# Designing a minibinder against a Dyadobacter nucleotidyltransferase

A tyrosine, its ring touched by two binder helices, anchors this site on the target, a nucleotidyltransferase from Dyadobacter. Every structure and binding effect described here is computed rather than measured.

Target sequence: MSHTASFKDVLATLIKHEVEYLVVGGVAVGYYGYIRMSVASNGQFVDEPDLDIWFNPTYSNYYLLLDALEAIQIDVARLKAEQAPDPRHSFLRYKLGDCTLDLLPQIKAPIRFRDAFERRRAFIRDSIEIFIISIEDLIADKEASGRPKDLVDIAHLKKMYFPLK

Starting binder: MKAEIRKMLDEGKAEELVKIMLERLKKAGPEDLDKLLKFQKAVHDVVRDAPKEERAEFDEHQEAFADEIIEGLKARIEARKIKDAVEAAQ

The predicted pose of the binder on its target:
């Protein structure tokens, strides 16, 4: 039997454990109505979904995050035993059943987590409240990254939301 | 140890608790590392289990000194490794 954590299991455990977090990156773009379709086939490209989570990099929230990950069977024993953890520089990556989970202590834009969290957007999907980076902060982060696909995302988001004040 | 930490947070003394963490860090030599690490862990365990508002208050005060705490702790861990290596070679 194969039992692996899913995208939904991650979001559920983060909320259950009261982890302060923001969904960022491509999944956040998707929530604002711009979703890239992935197609798997012979000779066609495949885009595996990345779940990019920006967590509040405080000690208390970091330990809540580790508890949340442990609850969905991610092995965090070594992280819990670390003598001098530095949550502000703890980038974590886990391959899950249906996505790659990226846990980021910071984003590319020079924005403090606490300020971004106060601007967060909440979405409800399947009775789960999901916290997403604001449209303004998402655009700022993609501008700081500057990759070609980020510029495409910026253009679409600005076109959809640019008159908003 | 945890009961005293819990009491300080209940009394709204998060800033004083952070200052105690810094004072103990500054006073610690390599021989004190185990006690220092045990104290740090106890503080974080109590804060993690605290009500949301108390966690946020503690985090705010600790954030102001986060670099000093982390670099100081790393330095003491390194000093302990050096001391142990020298003693093992004798």
């Amino acid at each position: 039997m194969s039992h692996t954590a899913s995208f939904k299991d991650v979001l559920a455990t983060l909320i259950k454990h009261e982890v302060e977090y923001l969904v960022v990156g491509g999944v956040a773009v998707g929530y604002y109505g711009y979703i890239r379709m992935s197609v798997a086939s012979n000779g066609q490209f495949v885009d595996e979904p990345d779940l990019d989570i920006w967590f509040n990099p405080t000690y208390s929230n970091y330990y809540l995050l580790l508890d949340a990950l442990e609850a969905i069977q991610i092995d965090v024993a070594r992280l819990k035993a670390e003598q001098a953890p530095d949550p502000r520089h703890s980038f974590l990556r886990y391959k899950l059943g249906d996505c790659t989970l990226d846990l980021l202590p910071q984003i590319k834009a020079p924005i403090r987590f606490r300020d971004a969290f106060e601007r967060r957007r909440a979405f409800i999907r399947d009775s789960i409240e999901i916290f997403i980076i604001s449209i303004e902060d998402l655009i700022a982060d993609k501008e700081a990254s500057g990759r070609p696909k980020d510029l495409v995302d910026i253009a679409h988001l600005k076109k959809m939301y640019f008159p908003l004040k | 140890m945890k009961a005293e930490i819990r009491k300080m947070l209940d009394e709204g003394k998060a800033e004083e608790l952070v200052k105690i963490m810094l004072e103990r860090l500054k006073k610690a030599g390599p021989e004190d590392l185990d006690k220092l690490l045990k104290f740090q862990k106890a503080v974080h365990d109590v804060v993690r289990d605290a009500p949301k508002e108390e966690r946020a208050e503690f985090d705010e005060h600790q954030e102001a000194f986060a670099d000093e705490i982390i670099e100081g702790l790393k330095a003491r861990i390194e000093a302990r490794k050096i001391k142990d290596a020298v003693e093992a070679a004798q």

That tyrosine is target Tyr59, initially contacted by binder His44 (helix 3) and Gln62 and Ile70 (helix 4). Each design alters the binder and is compared with the baseline, the best design so far. Substitutions carry forward only where stated.

## Design 1: D49K

Q: What is the expected binding outcome of D49K?

A: Likely improved, and D49K joins the baseline. Neither side chain at this helix 3 position keeps contact with the target, so any effect is probably indirect. Neighboring binder Arg48 now rests against target Asp67, though it also nears the like-charged target Lys80.

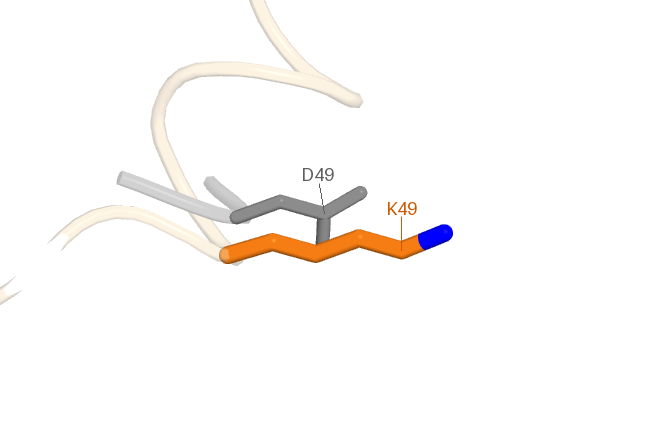
D49K, with no target residue close enough to draw; close-ups show old side chains in gray, new ones in orange and target residues in blue. These views use one predicted model apiece and draw its polar contacts as dashes; a bond that most other predictions lack is treated as absent in the text.

## Design 2: Q62H

Q: Does Q62H weaken or strengthen binding?

A: It strengthens predicted binding and is kept. Like glutamine, histidine lies against target Tyr59, and its flat ring may suit that aromatic surface better. Binder Glu63 also gains contact with target Thr58 and a hydrogen bond to the Tyr59 backbone.

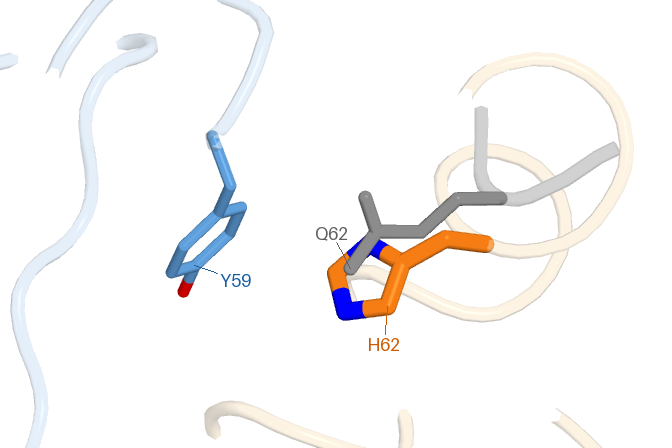
Q62H with target Tyr59.

## Design 3: L73F

Q: How does L73F look for binding?

A: Poor; predicted binding deteriorates sharply. On helix 4, Leu73 sits against target Ala84, which phenylalanine only grazes, and binder Glu63 loses its hydrogen bond to the target backbone. The rigid ring may fit badly beside this loop.

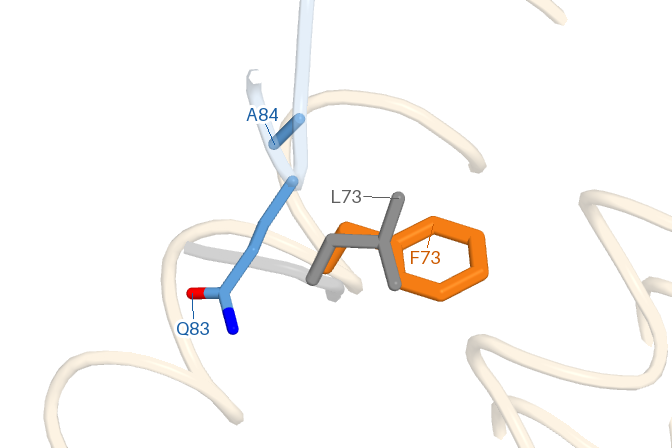
L73F with target Gln83 and Ala84.

## Design 4: A66V and L73A

Q: Would A66V with L73A be preferred over the baseline?

A: No, the baseline is predicted to bind far better. Val66 makes fuller contact with target Arg88 than alanine does, but Ala73 hardly reaches target Ala84, and binder Glu63 lets go of target Thr58 and the Tyr59 backbone. Shortening residue 73 may matter, though neither substitution is isolated.

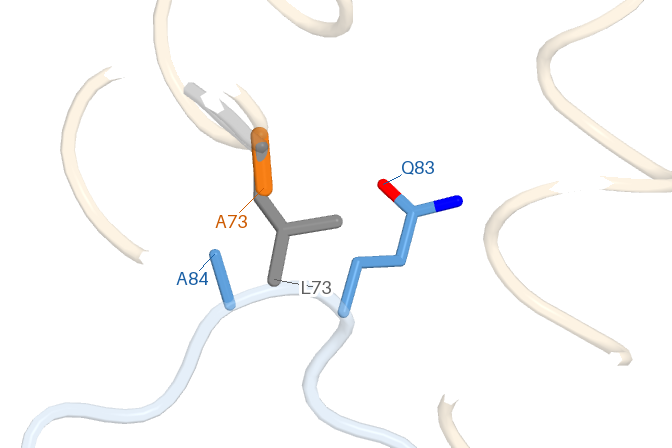
L73A with target Gln83 and Ala84.

## Design 5: R55D

Q: Would R55D hurt the binder's grip?

A: Yes, it is expected to weaken binding greatly. Arg55, on helix 4, forms a salt bridge with target Glu18 and lies along target Leu64. With aspartate, the binder cannot be placed reliably. A short acidic side chain plausibly loses the reach and repels Glu18.

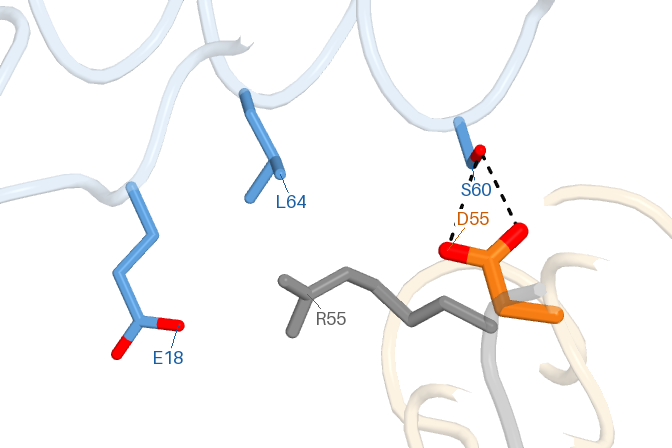
R55D with target Glu18, Ser60 and Leu64.

## Design 6: R48Y and I70L

Q: What binding outcome is expected from R48Y with I70L?

A: Likely improved, and both join the baseline. Tyr48 keeps arginine's contacts with target Tyr63, Leu64 and Asp67, adds Ser60, swaps the Asp67 salt bridge for a hydrogen bond and removes the like charge near Lys80. Leu70 shifts from target Tyr59 to Ala84 while keeping Asp86.

Meanwhile, binder Leu73 loosens from target Ala84, and binder Glu63 loses its backbone hydrogen bond. This design alone cannot divide the credit.

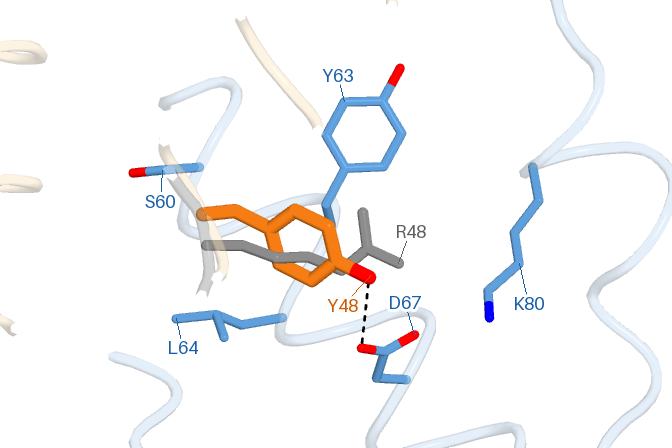
R48Y with target Ser60, Tyr63, Leu64, Asp67 and Lys80.

## Design 7: L37I and V47L

Q: Do L37I and V47L together weaken or strengthen binding?

A: They greatly weaken predicted binding. Ile37 retains leucine's contact with target Gln83, while residue 47 goes from skimming target Ser60 to pressing against Tyr59. Despite gains elsewhere, binder Tyr48 loses target Ser60, Tyr63 and its hydrogen bond to Asp67. The pair may shift helix 3.

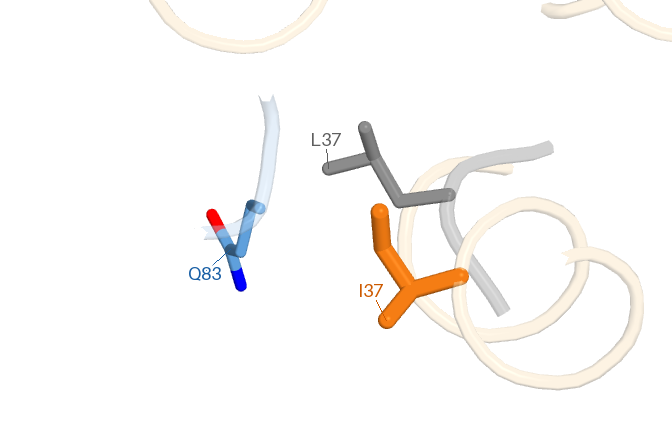
L37I with target Gln83.

## Design 8: L70G

Q: What is the binding outlook for L70G?

A: Poor, with a large predicted loss. Leu70 covers target Ala84 and Asp86, whereas glycine merely brushes target Tyr59. New contacts from binder Asp67 and Lys74 apparently cannot replace the side chain, and glycine may also destabilize helix 4.

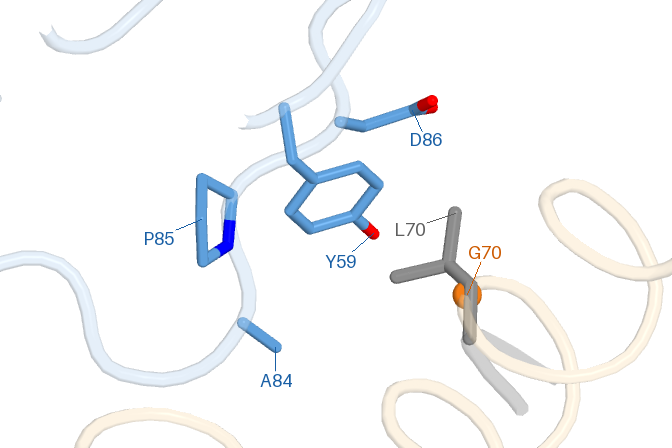
L70G with target Tyr59, Ala84, Pro85 and Asp86.

## Design 9: H44F and I77V

Q: Would H44F with I77V be preferred for engaging the target?

A: No, the baseline is expected to bind much better. Phe44 meets target Tyr59 and Tyr63 just as histidine does, and Val77 gives up only faint contact with target Gln83 and Ala84. These contacts explain neither the drop nor which substitution causes it.

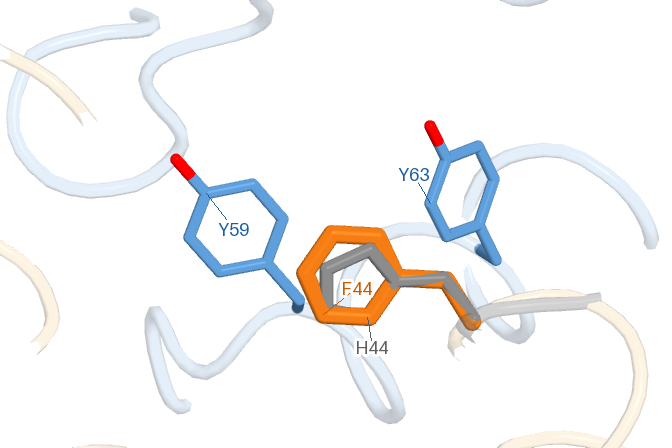
H44F with target Tyr59 and Tyr63.

## Design 10: Y48R

Q: Would Y48R loosen the binder's hold?

A: No, predicted binding holds steady, and Tyr48 stays. Arginine gives up target Ser60 and approaches Lys80 again, but restores the salt bridge with target Asp67. Either polar partner seems to serve. Since Leu70 remains, I70L probably supplies most of the gain in design 6.

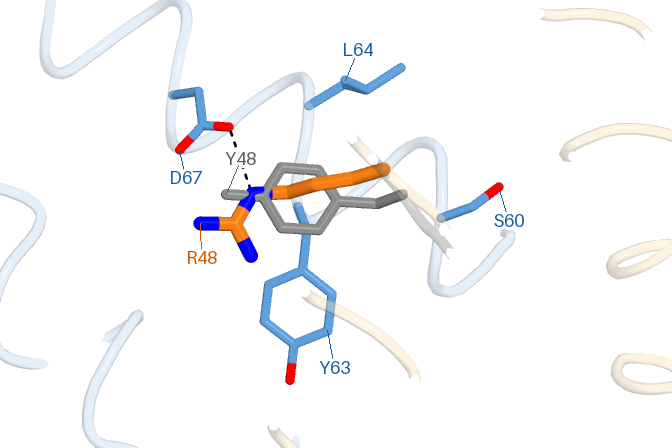
Y48R with target Ser60, Tyr63, Leu64 and Asp67.

## Design 11: K41F

Q: How is K41F expected to compare with the baseline?

A: Binding is likely comparable. Lys41, on helix 3, only skims target Tyr63 and Lys80, while phenylalanine settles against target Gln83. Extra contact at this apparently peripheral position brings no clear benefit.

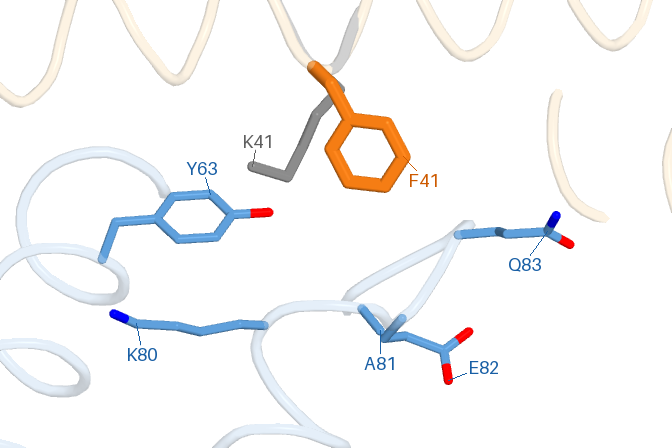
K41F with target Tyr63, Lys80, Ala81, Glu82 and Gln83.

## Design 12: D67R

Q: Does D67R strengthen or weaken binding?

A: Neither; predicted binding is steady. Binder Asp67 forms a salt bridge with target Arg88, whereas arginine finds no lasting partner. The bridge seems dispensable, perhaps because it is exposed to water or because binder Glu63 also pairs with Arg88.

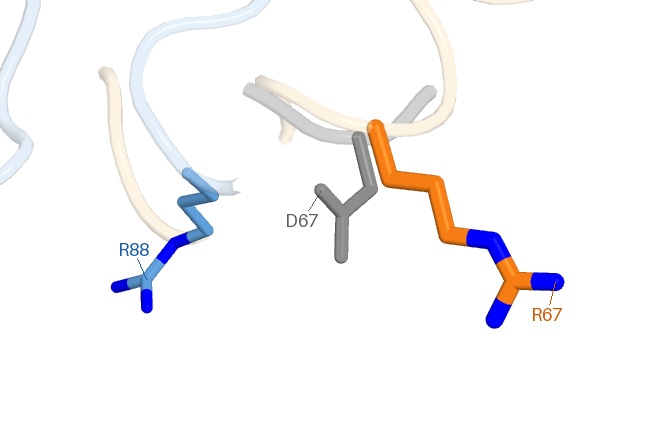
D67R with target Arg88.

## Design 13: L73I

Q: How does L73I look for binding?

A: Unremarkable, with predicted binding essentially unchanged. In this baseline, leucine and isoleucine both just graze target Ala84. Together with the earlier variants, this suggests that position 73 suits a medium-sized aliphatic side chain.

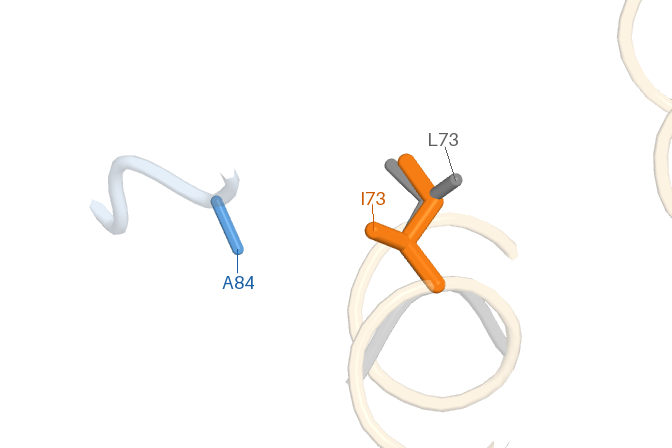
L73I with target Ala84.

## Design 14: Y48F

Q: Would Y48F be favored over the baseline?

A: No, the baseline is predicted to bind far better. Phenylalanine still lies against target Tyr63, Leu64 and Asp67, but loses Ser60 and, lacking a hydroxyl, the hydrogen bond to Asp67. Arginine also forgoes Ser60 without penalty, so leaving Asp67 without a polar partner is the likelier cause.

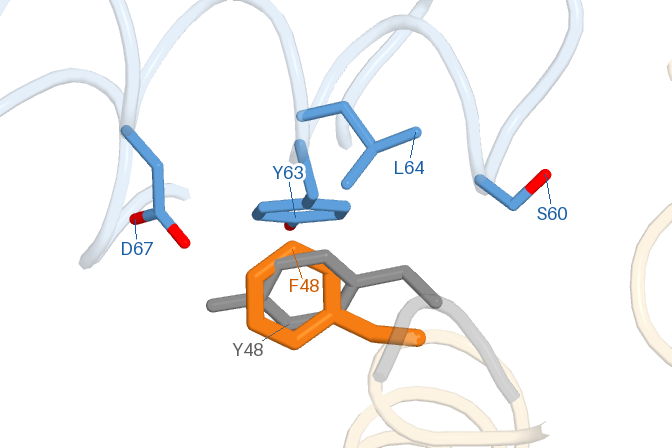
Y48F with target Ser60, Tyr63, Leu64 and Asp67.

## Design 15: D67S and L70F

Q: Would D67S with L70F hurt the binder's grip?

A: Yes, the pair is expected to weaken binding. Ser67 replaces the salt bridge to target Arg88 with a glancing touch. Phe70 keeps target Asp86 but moves from Ala84 to Pro85. Because D67R tolerates losing the bridge, the ring is the stronger suspect, though it is not tested alone.

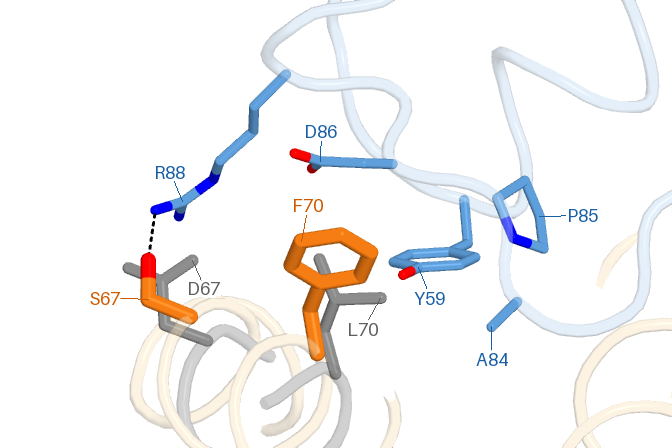
L70F and D67S with target Tyr59, Ala84, Pro85, Asp86 and Arg88.

## Design 16: K41Q

Q: What is the expected binding outcome of K41Q?

A: Likely comparable to the baseline. Glutamine replaces lysine's faint contacts with a hydrogen bond to target Tyr63. That bond may do little more than replace bonds to water, consistent with a tolerant position.

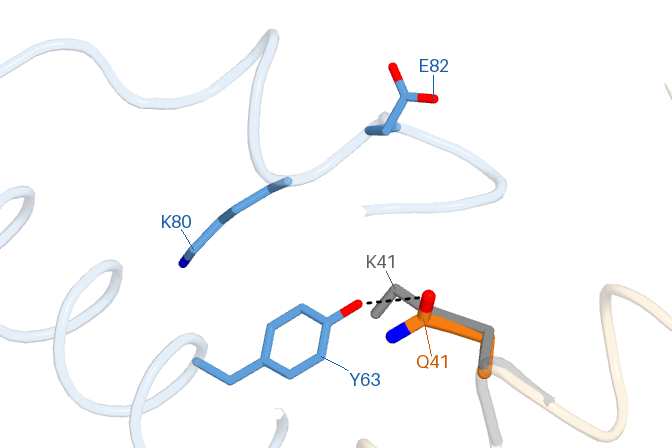
K41Q with target Tyr63, Lys80 and Glu82.

## Design 17: E63Q

Q: Does E63Q weaken or strengthen binding?

A: Neither, according to the prediction. Glutamine keeps glutamate's contact with target Thr58 but drops the salt bridge to target Arg88. Binder Asp67 remains available to Arg88, which may explain why the charge is not missed.

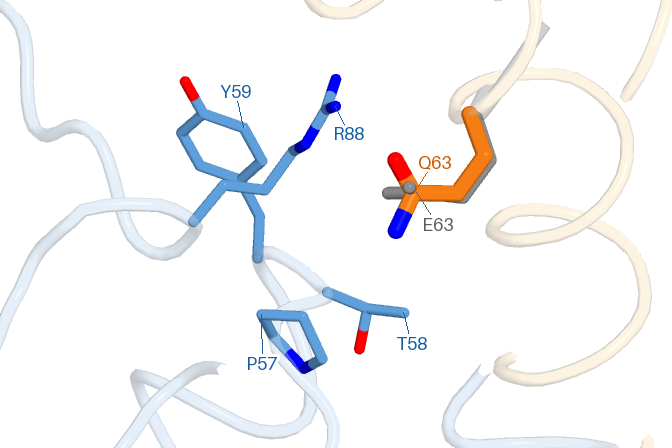
E63Q with target Pro57, Thr58, Tyr59 and Arg88.

## Design 18: D67N and L70Y

Q: How do D67N and L70Y look together?

A: Poor; predicted binding falls steeply. Asn67 trades the salt bridge with target Arg88 for a hydrogen bond. Tyr70 leaves target Ala84 for Pro85 and Pro87, keeping Asp86. Despite new contacts elsewhere, binder Tyr48 loses target Leu64 and binder Glu63 loses target Thr58. The bulky ring may displace the binder, but its effect is not isolated.

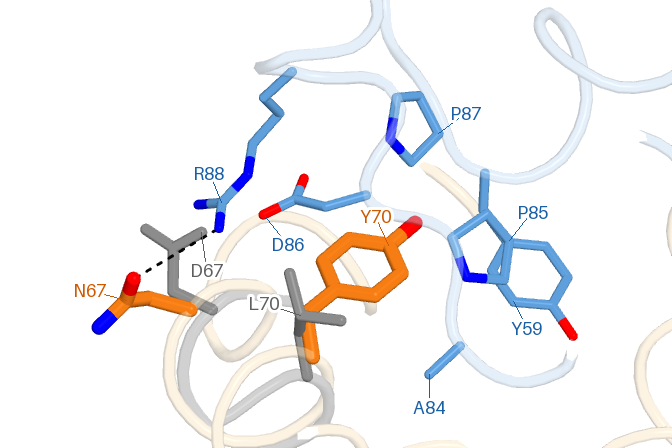
L70Y and D67N with target Tyr59, Ala84, Pro85, Asp86, Pro87 and Arg88.

## What the target wants

The best design overall is design 6, carrying D49K, Q62H, R48Y and I70L. Its interface is confidently modelled, and it is predicted to bind far better than the starting binder.

Final binder: MKAEIRKMLDEGKAEELVKIMLERLKKAGPEDLDKLLKFQKAVHDVVYKAPKEERAEFDEHHEAFADEILEGLKARIEARKIKDAVEAAQ

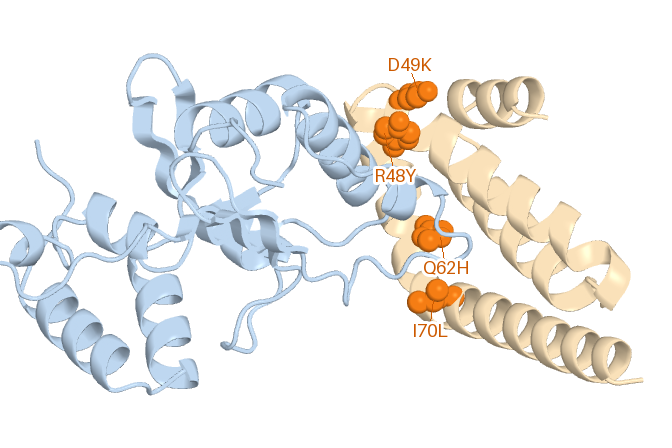
The whole final complex, with the target pale blue, the binder pale orange and side chains that differ from the start as orange spheres.

On helix 3, the predictions favor tyrosine or arginine at binder position 48, covering target Tyr63 and Leu64 while offering target Asp67 a polar partner. Lysine is preferred to aspartate at 49. Binder His44 and Leu37 are best retained, though both are changed only in pairs.

On helix 4, they favor Arg55 facing target Glu18, His62 against target Tyr59, and Leu70 against target Ala84 and Asp86, with leucine or isoleucine at 73. Binder Asp59 hydrogen-bonds to target Thr58 and Ser60 but is untested. Position 41 is tolerant, and either salt bridge to target Arg88 can be lost individually.

The predictions argue against aspartate at 55, phenylalanine at 48 or 73, glycine at 70 and, less certainly, an aromatic ring at 70.